User: The target is an HPt domain-containing protein: MEQHYKLIRVRELADNDEEFVATLVGAFLEEVPEDAERLKKAVADKNYFEAYQAAHKMKPTIDLFELGVLDILIEVQDWGKFEKKEMDITNQLHTVLTAVENTVNEMKLDFNL
The starting binder is a nanobody: DVQLVESGGGLVNPGGSLRLSCAASGRTISRHIVGWFRQAPGKEREFVVAIDFEGLTLDAVSLEGRFTISRDNAKNTVYLQINSLRPEDTAVYYCASQEKVSLTISDEPSEYDYWGQGTLVTVSS

The two are predicted to dock like this:
């Protein structure tokens, strides 16, 4: 039940084609966990460029499915983009990763996966 | 079976502009990522720009925004507008599309399944 994500914008783009909506959810499940793991590793390694790239790649998807953490993801992106060495972004990263995990679990339940 | 046919190439003067077209047949391409690549003589295929199903684009940073992609879904066609042409833009330009629906654009040629034959752009020096 769309608690951690929303499909309203996805349905608009899909012209309410529920098979295509399910295809887009499938693509989320294949792509976003990998991106999240790339981001997690990059932050842990203090690889600022990789963290920037991973967060930047996730932004359109996090926004489209309305996980509710886009602003926080942008903070993690900017930490990497500007090499904010003095900033501790552990809480922001955790919030993004938790949102992704909760969304993945809910999508699997909602689509019987 | 998706077929992609590029057109609009030719000889142009430096500083000029050119619009390339990529007409698709066999499938509606509006739900798939479509990209433009180019290959200069003796060089590897290079990413130029791509567009996804929601209209978001990814541009090659080195090209300084001189290349703009657009899509006309009614014509099942993608366009590449090339401005401020330079001799180093001389290349065969390729349109490519992914078979799989993907949420994010890749700049890697290996991620694209369908390719057109290419159209030659020559910028006089």
């Amino acid at each position: 039940m769309e608690q951690h994500y929303k499909l309203i914008r996805v349905r608009e783009l899909a012209d309410n084609d529920e098979e295509f909506v399910a295809t887009l959810v499938g693509a989320f499940l294949e792509e976003v966990p990998e991106d999240a793991e790339r981001l997690k590793k990059a932050v842990a390694d203090k690889n600022y460029f990789e963290a920037y790239q991973a967060a930047h790649k996730m932004k359109p998807t996090i926004d489209l499915f309305e996980l509710g953490v886009l602003d926080i993801l942008i903070e993690v992106q900017d930490w990497g983009k500007f090499e904010k060495k003095e900033m501790d972004i552990t809480n922001q990263l955790h919030t993004v990763l938790t949102a992704v995990e909760n969304t993945v679990n809910e999508m699997k339940l909602d689509f019987n996966l | 079976d998706v077929q992609l046919v590029e057109s609009g190439g030719g000889l142009v003067n430096p500083g000029g502009s050119l619009r390339l077209s990529c007409a698709a047949s066999g499938r509606t391409i509006s739900r798939h990522i479509v990209g433009w690549f180019r290959q200069a003589p003796g060089k590897e295929r290079e990413f130029v720009v791509a567009i996804d199903f929601e209209g978001l684009t990814l541009d090659a940073v080195s090209l300084e925004g001189r290349f703009t992609i657009s899509r006309d879904n009614a014509k099942n066609t993608v366009y590449l507008q090339i401005n401020s042409l330079r001799p180093e833009d001389t290349a065969v330009y390729y349109c490519a599309s992914q078979e799989k629906v993907s949420l994010t654009i890749s700049d890697e040629p290996s991620e694209y399944d369908y390719w057109g034959q290419g159209t030659l752009v020559t910028v006089s020096s």
Where do they meet?

Advisor: On a mostly helical surface. The target's Leu13, Phe20, Leu24, Ala27, Phe28, Pro60, Leu64 and Phe65 offer nonpolar contacts, while its Arg9, Asp17, Glu30, Glu31 and Lys57 supply charges. The nanobody approaches with Arg31 in CDR1, Phe53, Glu54 and Leu56 in CDR2, and Lys100 through Thr104 in CDR3. Numbering is sequential along each chain, with no antibody scheme. All structures and binding outcomes here are computed predictions, not laboratory measurements. Each trial alters the template, meaning the best design so far.

User: What does H32I/D52N do?

Advisor: It is expected to hurt, so the template stays. Neither position, in CDR1 and CDR2 respectively, touches the target steadily before or after. CDR3 contacts shift, with Ser102 losing its hydrogen bond to target Glu31 while its neighbors gain contacts, which offers no clear explanation.

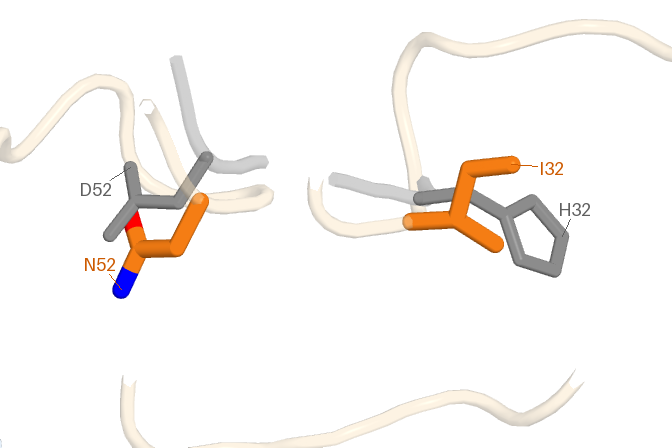
H32I/D52N, with old side chains gray and new ones orange; target residues, blue in other close-ups, are too distant to draw. Throughout, dashed lines are the polar contacts of just the one model drawn; the text goes by what most predictions agree on, which may be fewer bonds.

User: And R31V/E54V?

Advisor: Predicted binding is far weaker. Arg31 forms a salt bridge with target Asp17 and rests on target Phe20, while Glu54 touches target Leu13. With two short, uncharged valines, the binder cannot be placed reliably. Losing the salt bridge may matter, but neither replacement is tested alone.

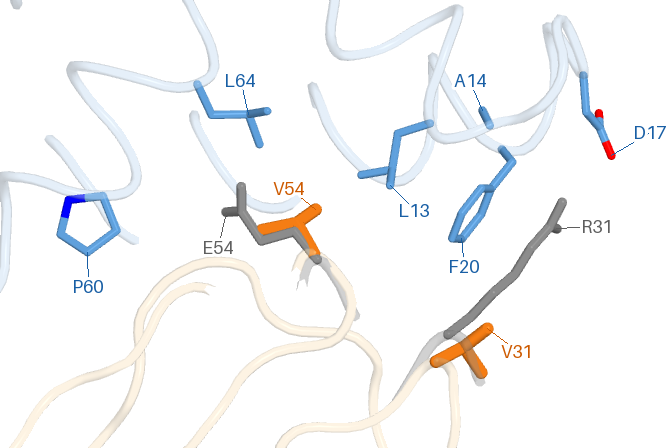
R31V/E54V beside target Leu13, Asp17, Phe20 and Leu64.

User: What about F53L in CDR2?

Advisor: Predicted affinity rises, and this becomes the template. Phenylalanine contacts target Leu13 and Leu24, whereas leucine contacts Leu13 and Phe20. The binder's Glu54 also gains a salt bridge to target Arg9, though Ser102 loses its hydrogen bond. The smaller hydrophobic side chain may let the loop settle better.

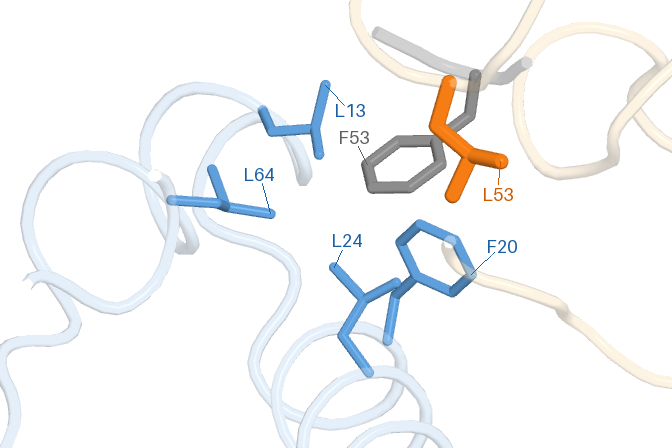
F53L among target Leu13, Phe20, Leu24 and Leu64.

User: How does E54Y fare next door?

Advisor: It is computed to be unfavorable. Tyrosine keeps glutamate's contacts with target Leu13 and Leu64 but cannot form the salt bridge to target Arg9. That loss probably outweighs the return of Ser102's hydrogen bond.

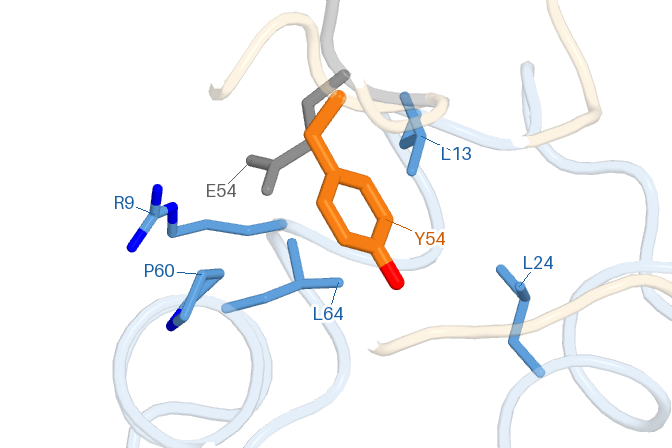
E54Y with target Arg9, Leu13 and Leu64.

User: And L53Y?

Advisor: Predicted affinity falls sharply, so Leu53 stays. Like the original phenylalanine, tyrosine meets target Leu13 and Leu24 instead of Leu13 and Phe20. Arg31 and Ser102 gain hydrogen bonds, but Glu54 loses its bridge to target Arg9, and Thr104 its hydrogen bond to target Lys57. A bulky ring with a polar tip seems ill suited to this nonpolar patch.

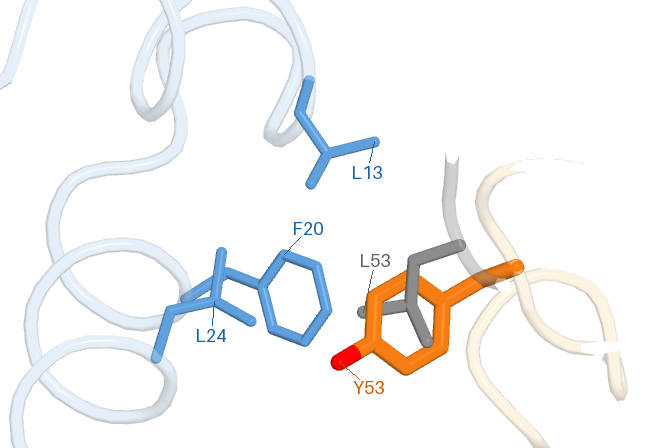
L53Y beside target Leu13, Phe20 and Leu24.

User: What happens with S102R in CDR3?

Advisor: It is expected to help and joins the template. Serine only grazes target Glu31, while the longer arginine lies against it and forms a salt bridge. The added reach and opposite charge plausibly outweigh repulsion from the target's nearby Lys57.

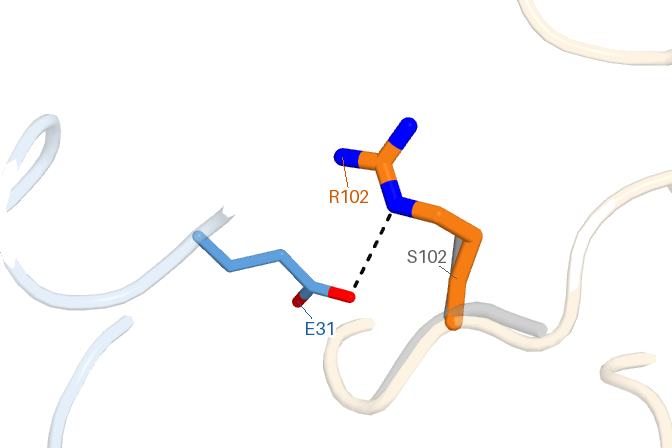
S102R next to target Glu31.

User: What does D52N do on its own?

Advisor: Predicted binding is weaker. The replacement removes a negative charge, but neither residue holds a steady target contact. Leu53 adds a contact with target Leu24, which does not explain the decline.

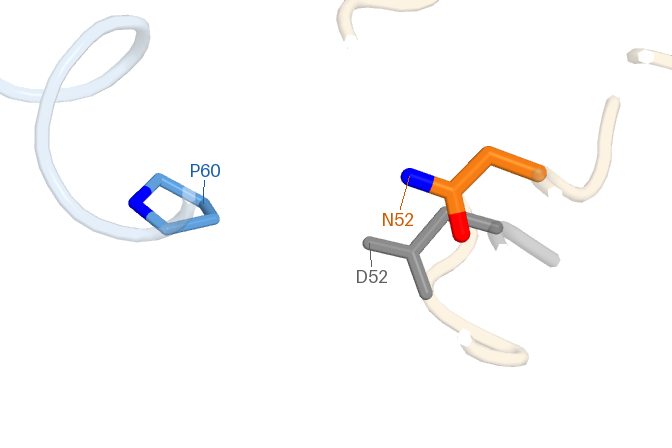
D52N with target Pro60.

User: And L58K?

Advisor: Predicted affinity is about level, so the template keeps Leu58. Neither side chain engages the target consistently at this CDR2 position, which may be why a new charge is tolerated.

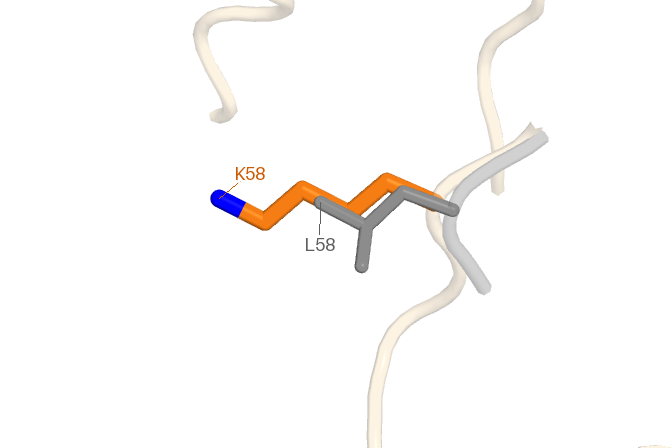
L58K, with no target residue near enough to draw.

User: How about L53Y/V101I?

Advisor: The pair is computed to be highly unfavorable. In the template, Leu53 and CDR3's Val101 both lean on target Phe20, and Val101 also meets target Thr23. The variant has no dependable placement. Tyr53 alone is already expected to hurt badly, so isoleucine's part is unknown.

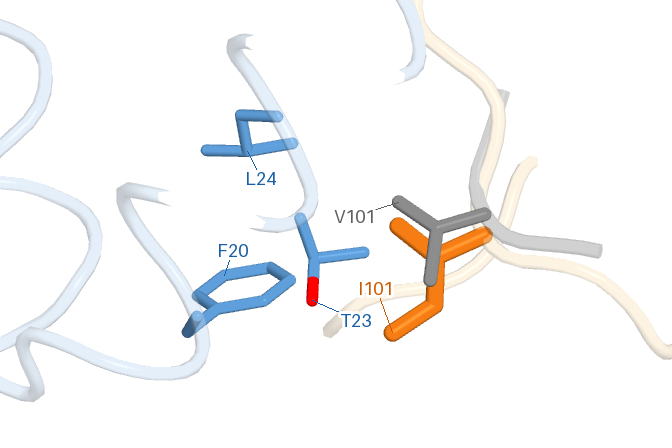
The V101I replacement near target Phe20, Thr23 and Leu24.

User: What follows from L103D?

Advisor: Predicted affinity falls steeply. Leu103 nestles against target Ala27, Phe28 and Phe65, and its backbone hydrogen-bonds to target Glu31. With aspartate, no convincing complex emerges, probably because burying a charge among nonpolar side chains is costly.

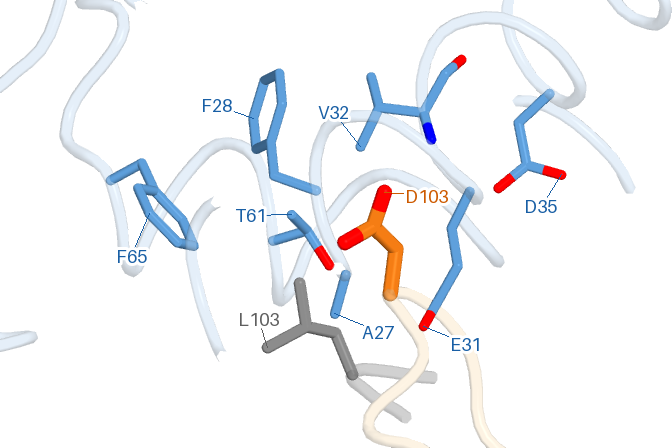
L103D laid onto the earlier design's pose, with target Ala27, Phe28, Glu31 and Phe65.

User: And Q98E/T104A?

Advisor: Predicted binding is stronger, and both CDR3 replacements enter the template. Position 98 has no lasting target contact either way. Ala104 gives up threonine's side-chain hydrogen bond to target Glu31 but keeps the backbone bond and the contact with target Lys57. The hydroxyl thus looks dispensable, though the contacts do not explain the gain, and neither replacement can be credited alone.

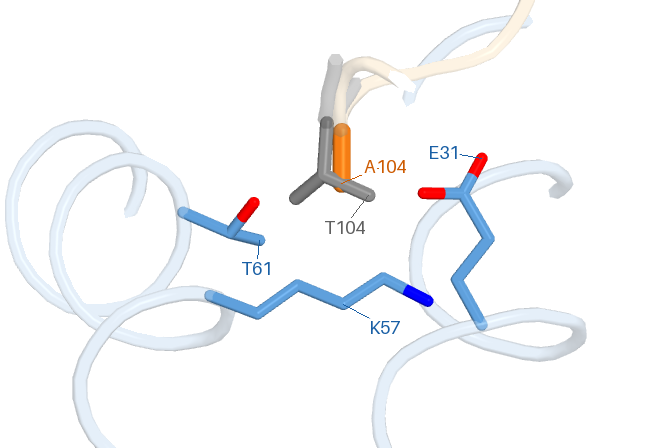
The T104A replacement beside target Glu31, Lys57 and Thr61.

User: What does E54Y do on this template?

Advisor: It is expected to hurt greatly. Tyrosine retains contact with target Leu13 and Leu64 and adds Pro60, but again forfeits the salt bridge to target Arg9. Extra nonpolar contact apparently cannot make up for that charge pair.

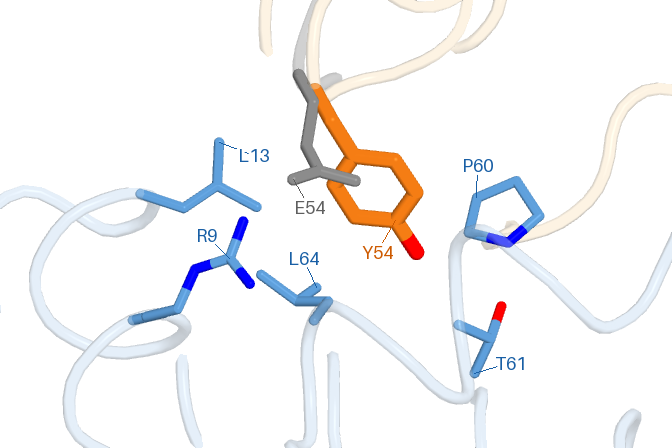
E54Y among target Arg9, Leu13, Pro60 and Leu64.

User: And R102K?

Advisor: Predicted binding is essentially unchanged, and Arg102 stays. In this template arginine rests against target Glu31 without a steady salt bridge. Lysine does likewise, without the close approach to target Lys57. Either long, positive side chain seems to serve.

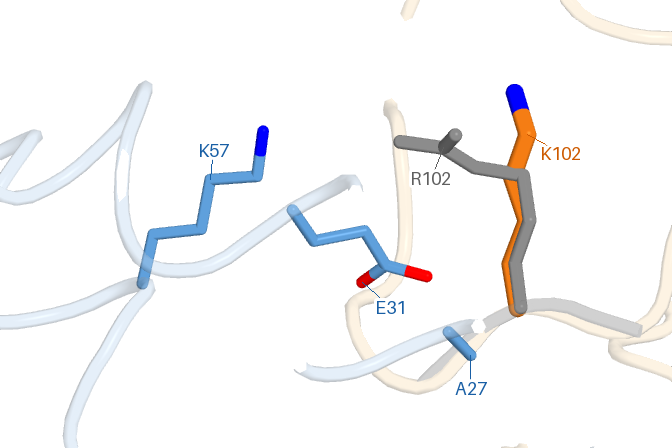
R102K with target Ala27, Glu31 and Lys57.

User: What about R31K/V101F?

Advisor: Predicted binding is much weaker. The template's Arg31 pairs with target Asp17 and shares target Phe20 with Val101, but the variant's position on the target is uncertain. Lysine keeps the charge with a different reach and shape, and phenylalanine may crowd valine's space. Either could be responsible.

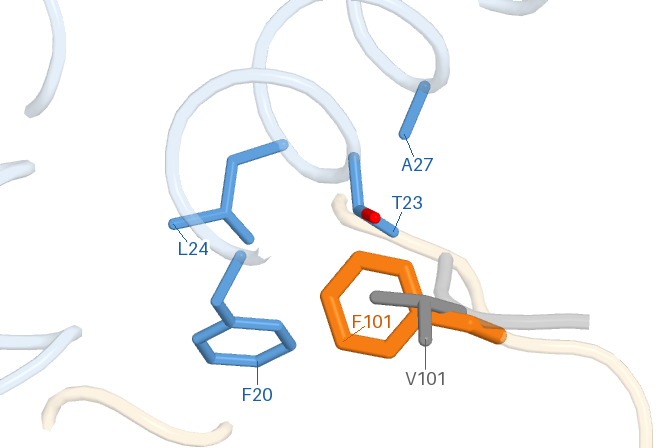
The V101F replacement near target Phe20, Thr23, Leu24 and Ala27.

User: How does L56I compare?

Advisor: It is computed to be roughly neutral, so Leu56 remains. Leucine sits against target Pro60, whereas isoleucine, branched nearer the backbone, only brushes it. A snug fit here appears to matter little.

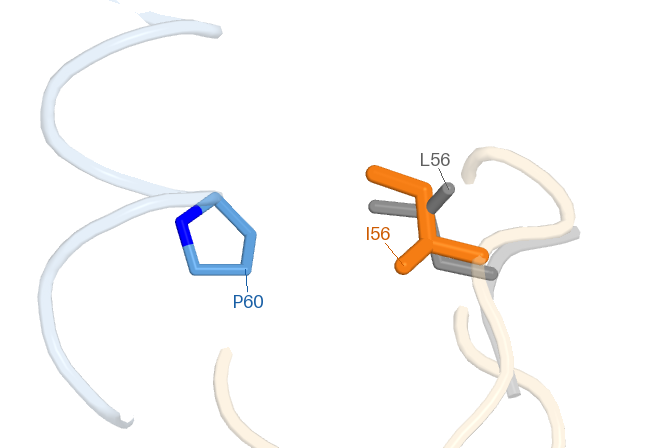
L56I next to target Pro60.

User: And L53I/L103V?

Advisor: Predicted affinity falls a long way. Ile53 keeps target Leu13 but trades Phe20 for Leu24. Val103 retains leucine's partners, adding target Leu24 and a backbone hydrogen bond with target Thr61. The binder's Leu58 and Asp59 now reach target His56, while Ala104 leaves target Lys57. The altered branching may shift the binder into a poorer fit despite the added contacts, though the two effects cannot be separated.

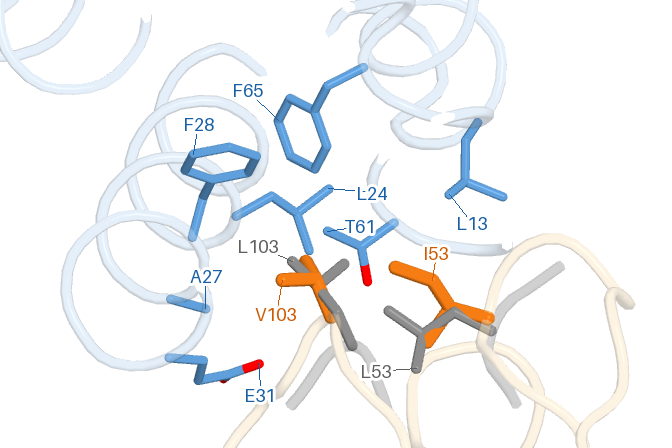
L53I/L103V among target Leu13, Leu24, Phe28, Thr61 and Phe65.

User: What does L56M/V101Y give?

Advisor: It is expected to hurt severely. Methionine loses leucine's contact with target Pro60, while tyrosine touches target Phe20 and Thr23 as valine does. Since loosening the Pro60 contact is tolerated with isoleucine, bulk at 101 is a plausible cause, but this trial does not isolate it.

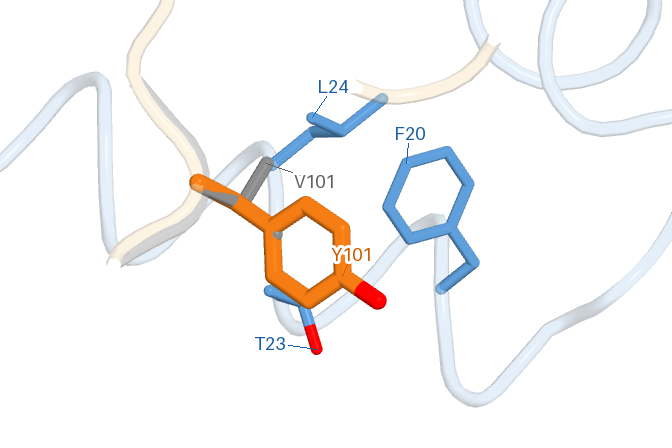
The V101Y replacement beside target Phe20, Thr23 and Leu24.

User: And R31Y/L53P?

Advisor: This is computed to be very unfavorable, and no trustworthy binding arrangement appears. Tyrosine cannot reproduce Arg31's salt bridge to target Asp17. Proline constrains the backbone and may lose Leu53's fit against target Leu13 and Phe20. Both could contribute.

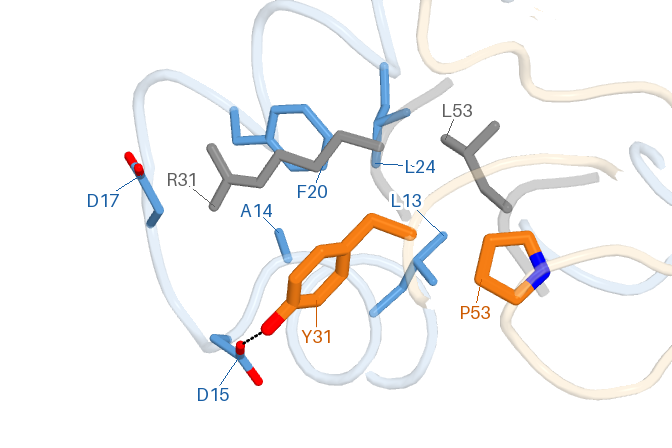
R31Y/L53P with target Leu13, Asp17, Phe20 and Leu24.

User: How about L53Y/L56Y?

Advisor: Predicted binding is far weaker. Tyr53 keeps target Leu13 but exchanges Phe20 for Leu64, and Tyr56 loses hold of target Pro60, although Arg31 adds contact with target Asp17. This agrees with the other Tyr53 trials and leaves Tyr56's share unclear.

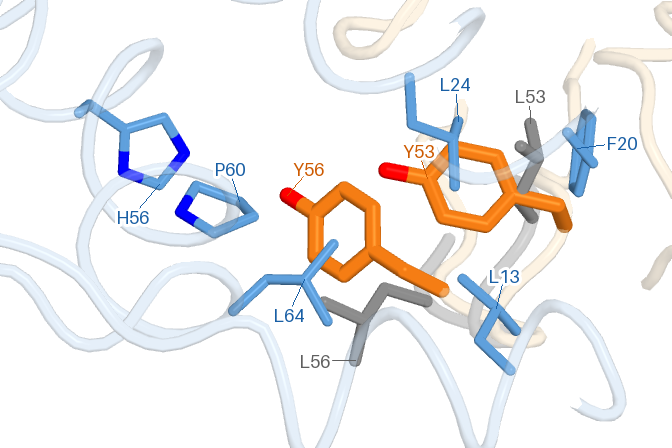
L53Y/L56Y near target Leu13, Phe20, Pro60 and Leu64.

User: Which design is best overall?

Advisor: The template carrying F53L/Q98E/S102R/T104A, which has a confidently modelled interface and far stronger predicted binding than the start.
Its sequence is: DVQLVESGGGLVNPGGSLRLSCAASGRTISRHIVGWFRQAPGKEREFVVAIDLEGLTLDAVSLEGRFTISRDNAKNTVYLQINSLRPEDTAVYYCASEEKVRLAISDEPSEYDYWGQGTLVTVSS

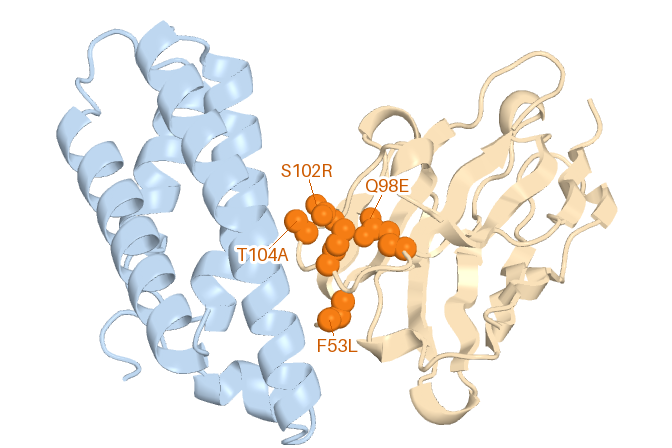
The whole final complex, with the target pale blue, the binder pale orange and side chains that differ from the start as orange spheres.

User: What does this target want from a binder?

Advisor: The predictions favor aliphatic side chains on its nonpolar surface: Leu53 against target Leu13 and Phe20, Val101 against target Phe20 and Thr23, and Leu103 against target Ala27, Phe28 and Phe65. Around these they favor complementary charges, with Glu54 facing target Arg9, Arg31 facing target Asp17, and arginine or lysine at 102 beside target Glu31. Lys100 pairs with target Glu30 but is never varied. At 104, alanine suffices in the company of Glu98, keeping the backbone bond to target Glu31. Positions 56 and 58 tolerate isoleucine and lysine, respectively.

The predictions disfavor aromatic rings at 53, tyrosine at 54, aspartate at 103 and asparagine at 52. Replacing Arg31, enlarging Val101 and changing the branching at 53 and 103 also look risky, though that evidence comes only from paired replacements.